Scientist: The target is adenine phosphoribosyltransferase from Eubacteriales: MFYEMTIAGCKRQLPLCKINDELYIGAFIMFSDVEITRASAAALLEKAPEFDVIITAESKGIPLAYEMARQAGINDYIVARKGPKLYMQNVITTEVDSITTDHIQTLCLGQTEIDKMKGKKVLIIDDVISTGESLLSIETLLKQVGCEIAGRMAVLAEGEAADRDDIIFLEKLPLFNADGTVK

The starting minibinder is: QRRRRLTPRERRLLERLRGDGGEDLLIALYRFALSDESADQYRAVQRINQAAEDDDDEEIADLIAEILR

The two are predicted to dock like this:
Amino acid sequence: MFYEMTIAGCKRQLPLCKINDELYIGAFIMFSDVEITRASAAALLEKAPEFDVIITAESKGIPLAYEMARQAGINDYIVARKGPKLYMQNVITTEVDSITTDHIQTLCLGQTEIDKMKGKKVLIIDDVISTGESLLSIETLLKQVGCEIAGRMAVLAEGEAADRDDIIFLEKLPLFNADGTVK
Amino acid sequence: QRRRRLTPRERRLLERLRGDGGEDLLIALYRFALSDESADQYRAVQRINQAAEDDDDEEIADLIAEILR
Repeated sequence: MFYEMTIAGCKRQLPLCKINDELYIGAFIMFSDVEITRASAAALLEKAPEFDVIITAESKGIPLAYEMARQAGINDYIVARKGPKLYMQNVITTEVDSITTDHIQTLCLGQTEIDKMKGKKVLIIDDVISTGESLLSIETLLKQVGCEIAGRMAVLAEGEAADRDDIIFLEKLPLFNADGTVK
Repeated sequence: QRRRRLTPRERRLLERLRGDGGEDLLIALYRFALSDESADQYRAVQRINQAAEDDDDEEIADLIAEILR
């Protein structure tokens, strides 16, 4: 089963993936898709607030963040990593209060990434904003950096995420019934 | 009774899964598995539904850890 939609002028068919007996989601895959990545980056930059630097989480947002930085003439971007890497010093994580935190994923930044963002206007980028878990994880890291969140952007907002007034996106992605109809 | 101790984080995730936010947690886990493009992680998300029907908290916690590694 597929859901056809147009994203930044690019027509694509998204496979529907089962969550449970009553709920399916559309899989939006940007990997190896140059056309949609270029077009989405251009469309998002037209909507972007003023910003100094882009951050995304490893891994699905990386092609979009790269292309947006490239089109904006910015010679770097930040990737929050899934765990500490051997080259990192003074690592900060999403686990600052592990007893009360609800983050499903640990994300990390090292000192190099912190230095690039401190005192800057930081744009948070993802390919899909759905439940907001990835945004919350990145925001938890940024609270430790001493930067300003310029905005929160994605290509697609899934389900109720499209009703948020604190994100910018190109298209709404519905949730689906088991028969492939829109919820 | 549970067979191993669950961490505080594992207990909170199980409470979310069994509570009103359980469907949202499943969606978030699927989105994470899609991001890694891992068939094993995707199948692990599907196995959570069966483990939940079996009331197997240890298996659910292990599956979530596999998905998020």

All structures and outcomes here are computed predictions, not measurements, and real binding may differ.

The first mutant combines Arg16Glu and Ala28Gln. Binder Arg16 hydrogen-bonds to the target's Asp102 backbone and forms a salt bridge with its Glu133, while binder Ala28 rests against target Thr131 and Glu133. Is this a stronger or a weaker candidate?

Colleague: Weaker, the predictions suggest, so the starting design remains the reference. No reliable bound structure emerges. Glutamate would probably repel target Glu133, and glutamine may crowd the same patch.

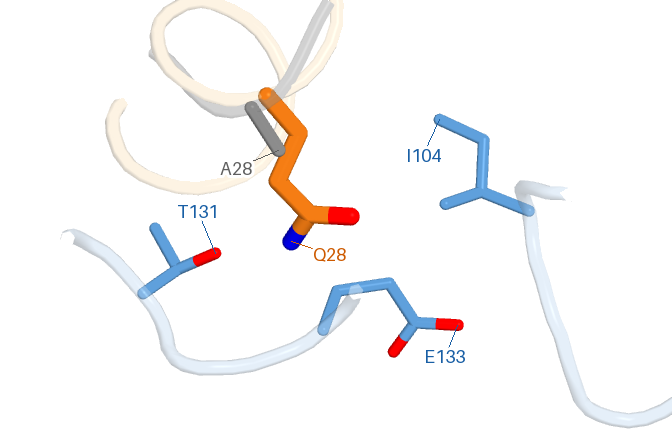
Binder Ala28Gln is shown with the old side chain gray, the new one orange, and target Ile104, Thr131 and Glu133 blue. These views use one predicted model apiece and draw its polar contacts as dashes; only those that persist from model to model count as bonds in the text.

Scientist: Binder Arg31 bonds to the target's Gly26 backbone and pairs with its Glu158; binder Gln46 grazes target Lys18. What would you anticipate from Arg31Leu with Gln46Trp?

Colleague: A large decline in predicted binding, with no dependable placement of the binder. Leucine can make neither of arginine's polar links, a plausible cause, although tryptophan may contribute.

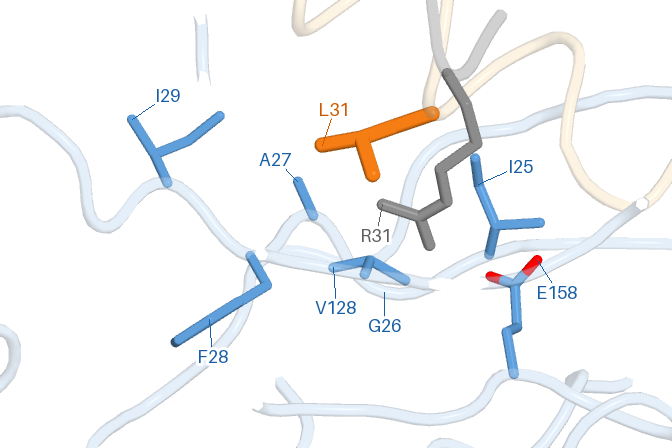
Binder Arg31Leu is shown near target Ile25, Gly26, Val128 and Glu158.

Scientist: Arg9Ile and Arg16Val both alter the binder's first helix. Arg9 bonds to the backbone of target His103 and Ile104, and Arg16 reaches target Asp102 and Glu133. Is modelled binding tighter or looser?

Colleague: Looser, and the bound arrangement is uncertain. These hydrocarbon side chains cannot donate hydrogen bonds, so the helix probably loses its hold on that target loop.

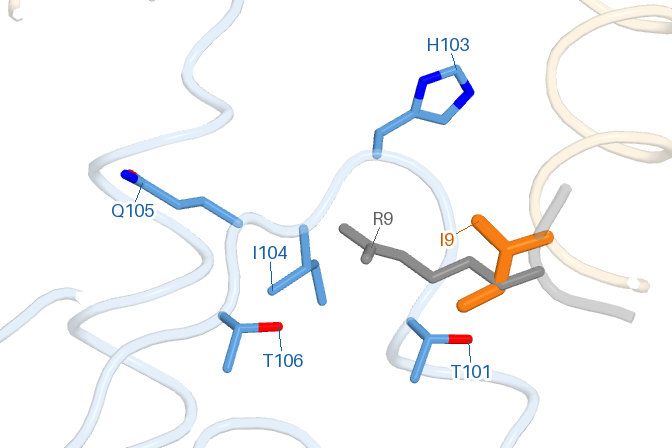
Binder Arg9Ile is shown beside target His103, Ile104 and Gln105.

Scientist: In the binder's second helix, Ile27 lies against target Leu23 and Thr131. Binder Tyr30 touches target Lys18 and Ile19, bonding to the former's backbone. Do Ile27Arg and Tyr30Val make it less sticky?

Colleague: No, it is predicted to be much stickier, and this becomes the reference. Arg27 forms salt bridges with target Glu158 and Glu160, hydrogen-bonds to Ser130, and lies along Ile19, Leu23, Thr131 and Leu175. Binder Val30 meets target Ile19 and Ile25. Arginine seems to suit a greasy patch ending in acids, though the two mutations' contributions cannot be separated.

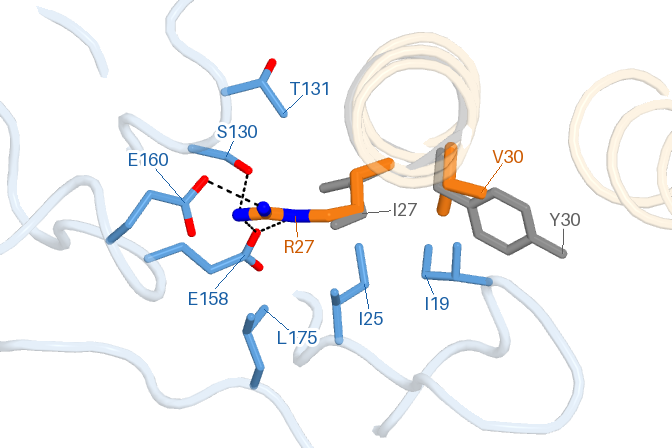
Binder Ile27Arg and Tyr30Val are shown among target Ile19, Ile25, Ser130, Glu158 and Glu160.

Scientist: Binder Arg16 still pairs with target Glu133, and Leu68, in the binder's fourth helix, touches target Ile104. Does Arg16Gln with Leu68Asp raise, lower or preserve binding?

Colleague: It sharply lowers predicted binding, leaving no trustworthy complex. Glutamine lacks the charge for the salt bridge, and aspartate puts a charge beside a hydrophobic side chain. Either could be responsible.

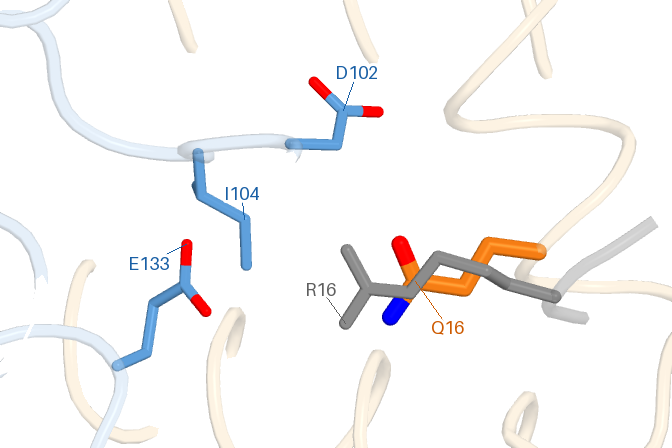
Binder Arg16Gln is shown with target Asp102, Ile104 and Glu133.

Scientist: How do Ala28Ser and Gln46Phe change binding? Binder Ala28 now touches target Glu133, while Gln46, in the binder's third helix, rests on target Lys18 and bonds to its backbone.

Colleague: They are expected to erode it, so the reference stands. Ser28 hydrogen-bonds to target Thr131, and Phe46 keeps the packing against target Lys18 without the backbone bond. That exchange does not clearly explain the decline.

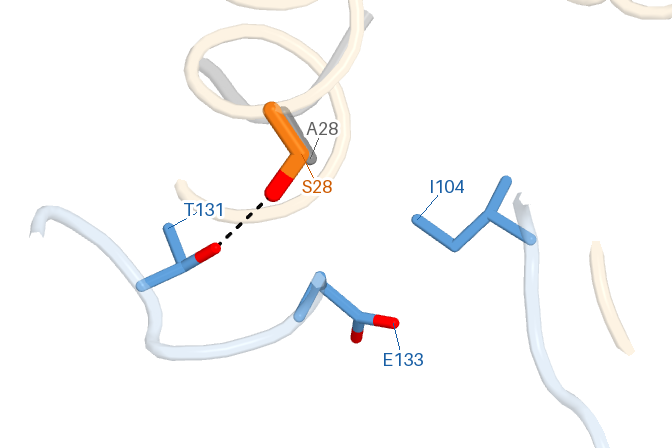
Binder Ala28Ser is shown near target Ile104, Thr131 and Glu133.

Scientist: Glu37, in a binder loop, leans on target Phe31, and binder Leu68 on target Ile104. Would Glu37Asp with Leu68Phe be a stronger or a weaker candidate?

Colleague: Far weaker, by prediction, with no convincing docked position. Aspartate may be too short to reach, or phenylalanine too bulky to fit, but both are guesses.

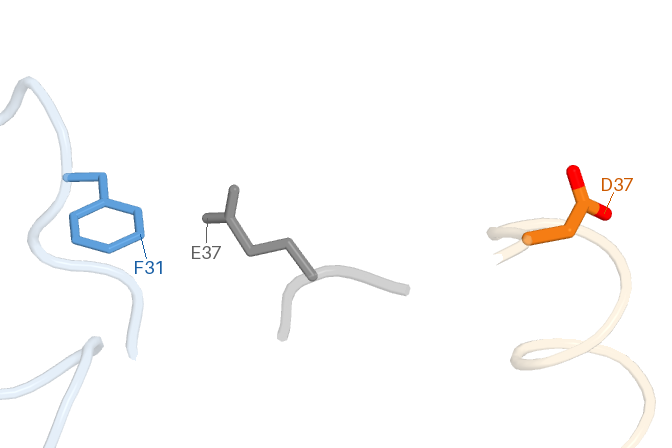
Binder Glu37Asp is laid onto the reference's pose beside target Phe31.

Scientist: What would you expect from Arg27Lys with Leu34Trp? Binder Arg27 links to target Ser130, Glu158 and Glu160, and binder Leu34 touches target Ala27.

Colleague: A decline in computed binding. Lys27 keeps much of the packing but loses the hydrogen bond and salt bridges. Trp34 spreads over target Cys17, Ile25, Gly26 and Ala27. Positive charge alone seems insufficient, perhaps because lysine lacks arginine's reach and forked tip, though tryptophan's bulk may also cost something.

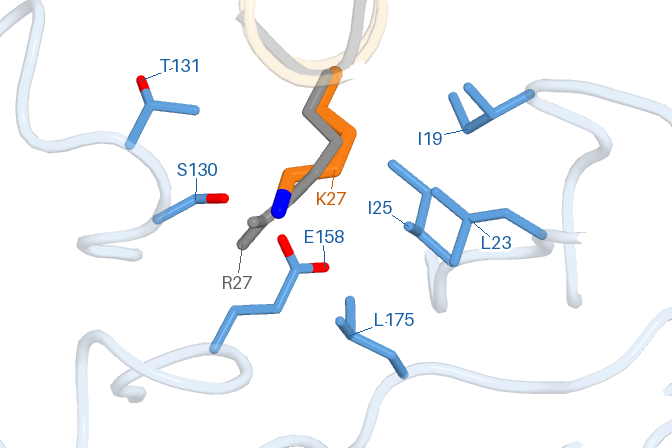
Binder Arg27Lys is shown among target Leu23, Ser130, Thr131 and Glu158.

Scientist: Take Arg27Tyr with Asn49Ala. Binder Arg27 holds those same target acids, while binder Asn49 bonds to the target's Ile19 backbone and touches its Asn20. Tighter or looser than the reference?

Colleague: Much looser in the prediction, and the new contacts are uncertain. Tyrosine cannot form salt bridges and alanine has no side-chain donor, so the binder probably gives up polar anchors at both sites.

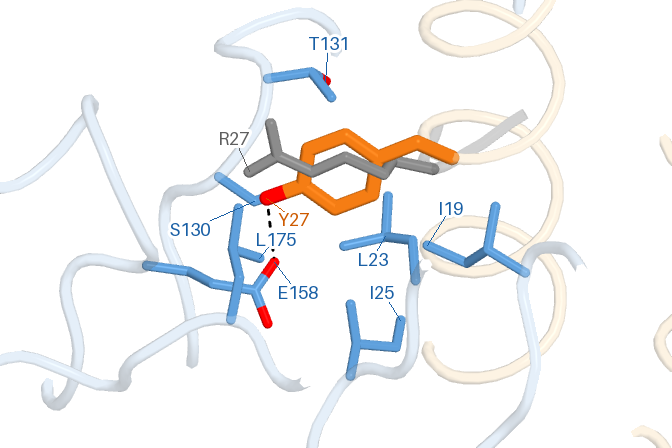
Binder Arg27Tyr is shown with target Ile19, Leu23, Ser130 and Glu158.

Scientist: Binder Leu26 contacts target Ile19, and binder Glu53 sits near the like-charged target Asp21. With Leu26Val and Glu53Asp, is the binder less sticky?

Colleague: Yes, less sticky as modelled. Val26 still reaches target Ile19, and Asp53 has no consistent partner. Easing a repulsion ought to help, so the contacts leave this result unexplained.

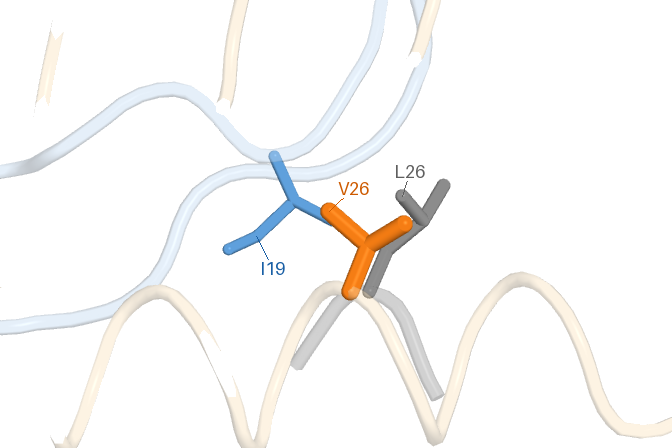
Binder Leu26Val is shown beside target Ile19.

Scientist: Binder Gln46 and Asn49 bond to the backbone of target Lys18 and Ile19, respectively. Does Gln46Phe with Asn49Gln raise, lower or preserve binding?

Colleague: It raises predicted binding, and both mutations join the reference. Phe46 lies against target Lys18, while Gln49 keeps the bond to target Ile19. The ring may suit lysine's hydrocarbon stem, but Gln46Phe also appears in the unfavorable pairing with Ala28Ser, so its company seems to matter.

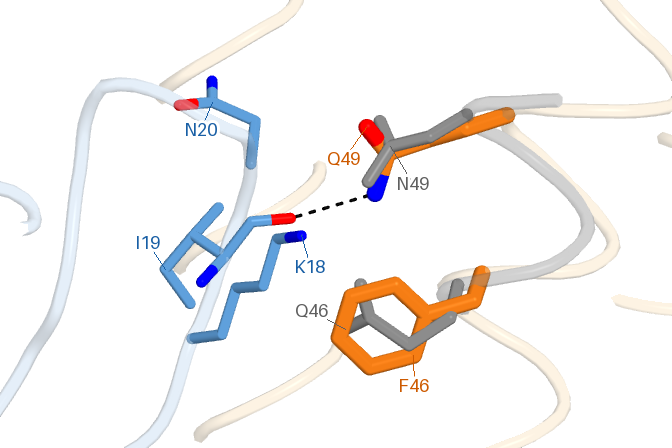
Binder Gln46Phe and Asn49Gln are shown along target Lys18, Ile19 and Asn20.

Scientist: Binder Glu23 hydrogen-bonds to the target's Asn20 and touches its Leu23; binder Leu25 only brushes target Ile104. What do Glu23Tyr and Leu25Tyr do to binding?

Colleague: They severely erode it in the prediction, and no credible bound structure results. The rings may crowd this end of the second helix, and the bond to target Asn20 may be lost.

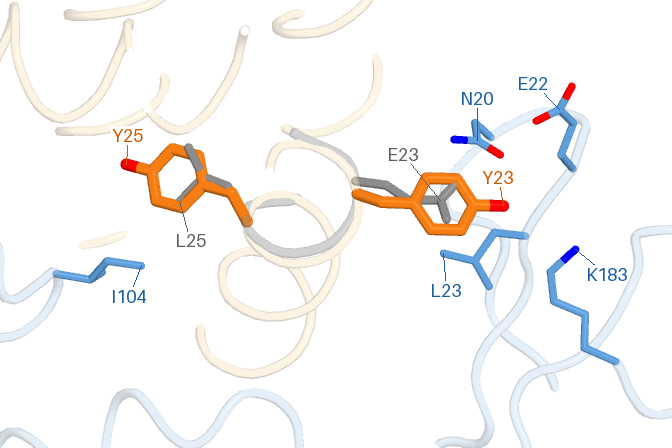
Binder Glu23Tyr and Leu25Tyr are shown near target Asn20, Leu23 and Ile104.

Scientist: Binder Arg9 bonds to the backbone of target His103 and Ile104, and binder Leu34 sits on target Ala27. Is Arg9Phe with Leu34Phe a stronger or a weaker candidate?

Colleague: Much weaker, the predictions say. Phe9 merely skims the target loop, without those bonds, while Phe34 contacts target Cys17, Ile25 and Ala27. The lost bonds are a likely cause, although this is another unfavorable mutant with a ring at binder position 34.

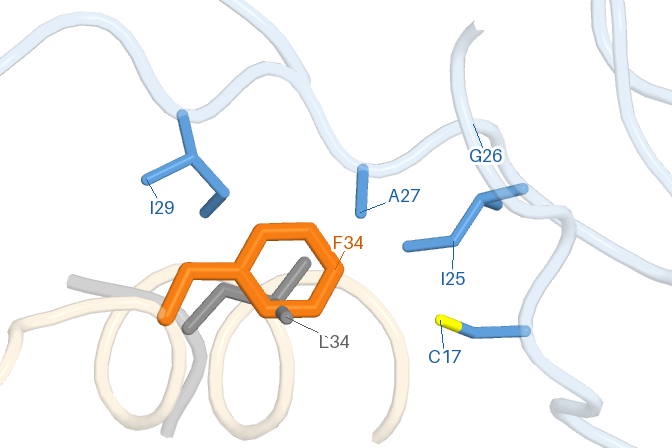
Binder Leu34Phe is shown against target Cys17, Ile25 and Ala27.

Scientist: Binder Ala28 now touches target Thr131, and binder Phe32 covers target Ile104, Gln105 and Glu133. What do you anticipate from Ala28Ser with Phe32Ile?

Colleague: An improvement in predicted binding, making this the reference. Ser28 hydrogen-bonds to target Thr131, and Ile32 stays against target Ile104 and Gln105 but leaves Glu133. Removing a ring from beside that acid may help. Serine makes the same bond in the unfavorable pairing with Gln46Phe, so that bond alone guarantees nothing.

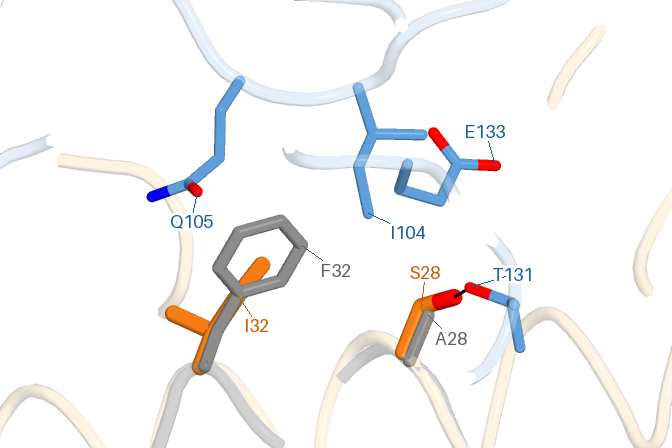
Binder Phe32Ile and Ala28Ser are shown with target Ile104, Gln105, Thr131 and Glu133.

Scientist: Binder Asp24 touches target Thr131, close to the like-charged Glu160. Binder Arg31 lies against target Ile25 and Ser130 and links to Gly26 and Glu158. Do Asp24Phe and Arg31Ile make the binder less sticky?

Colleague: Yes, far less by prediction. Phe24 keeps the contact with target Thr131 without the repulsion, but Ile31 hardly reaches the target. As with Arg31Leu, losing the backbone bond and salt bridge is the likely problem.

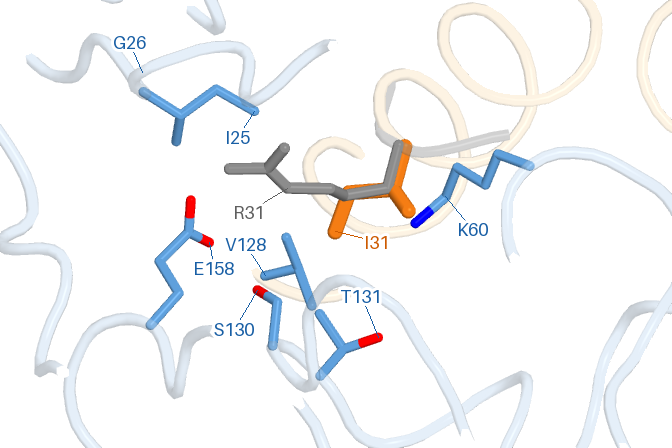
Binder Arg31Ile is shown among target Ile25, Gly26, Ser130 and Glu158.

Scientist: Which design is best overall?

Colleague: The one carrying Ile27Arg, Ala28Ser, Tyr30Val, Phe32Ile, Gln46Phe and Asn49Gln, predicted to bind far better than the start: QRRRRLTPRERRLLERLRGDGGEDLLRSLVRIALSDESADQYRAVFRIQQAAEDDDDEEIADLIAEILR

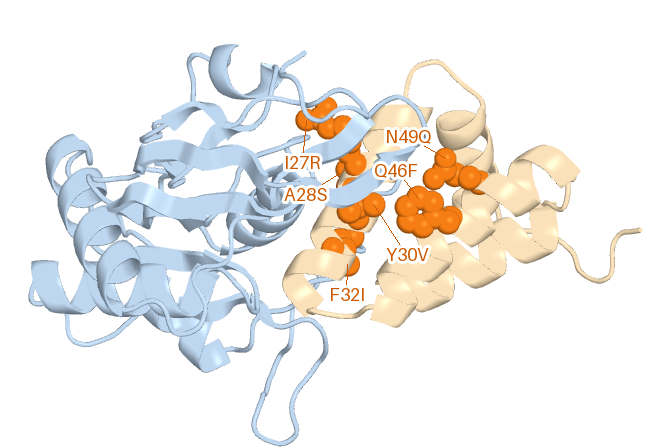
The final complex is shown with the target pale blue, the binder pale orange, and the mutated side chains as orange spheres.

Scientist: What does this target want from a binder?

Colleague: The predictions favor an interface built around the binder's second helix, with arginines at 27 and 31 reaching target Glu158, and the former also reaching Glu160. On the first helix, they favor Arg9 and Arg16 for bonding to the target's loop backbone, with Arg16 also pairing with target Glu133.

Around these anchors, they favor aliphatic binder side chains: Leu26 and Val30 on target Ile19, Leu34 on target Ala27, and Ile32 and Leu68 on target Ile104. Binder Ser28 does well alongside Ile32, as does Phe46 alongside the hydrogen-bonding Gln49.

They discourage replacing any of those arginines, even with lysine at 27. Mutants with rings at binder positions 23, 24, 25, 34 or 68, an acid at 68, or shorter side chains at 26 or 37 also fare poorly. Because every mutation comes paired with another, these single-position preferences remain inferences.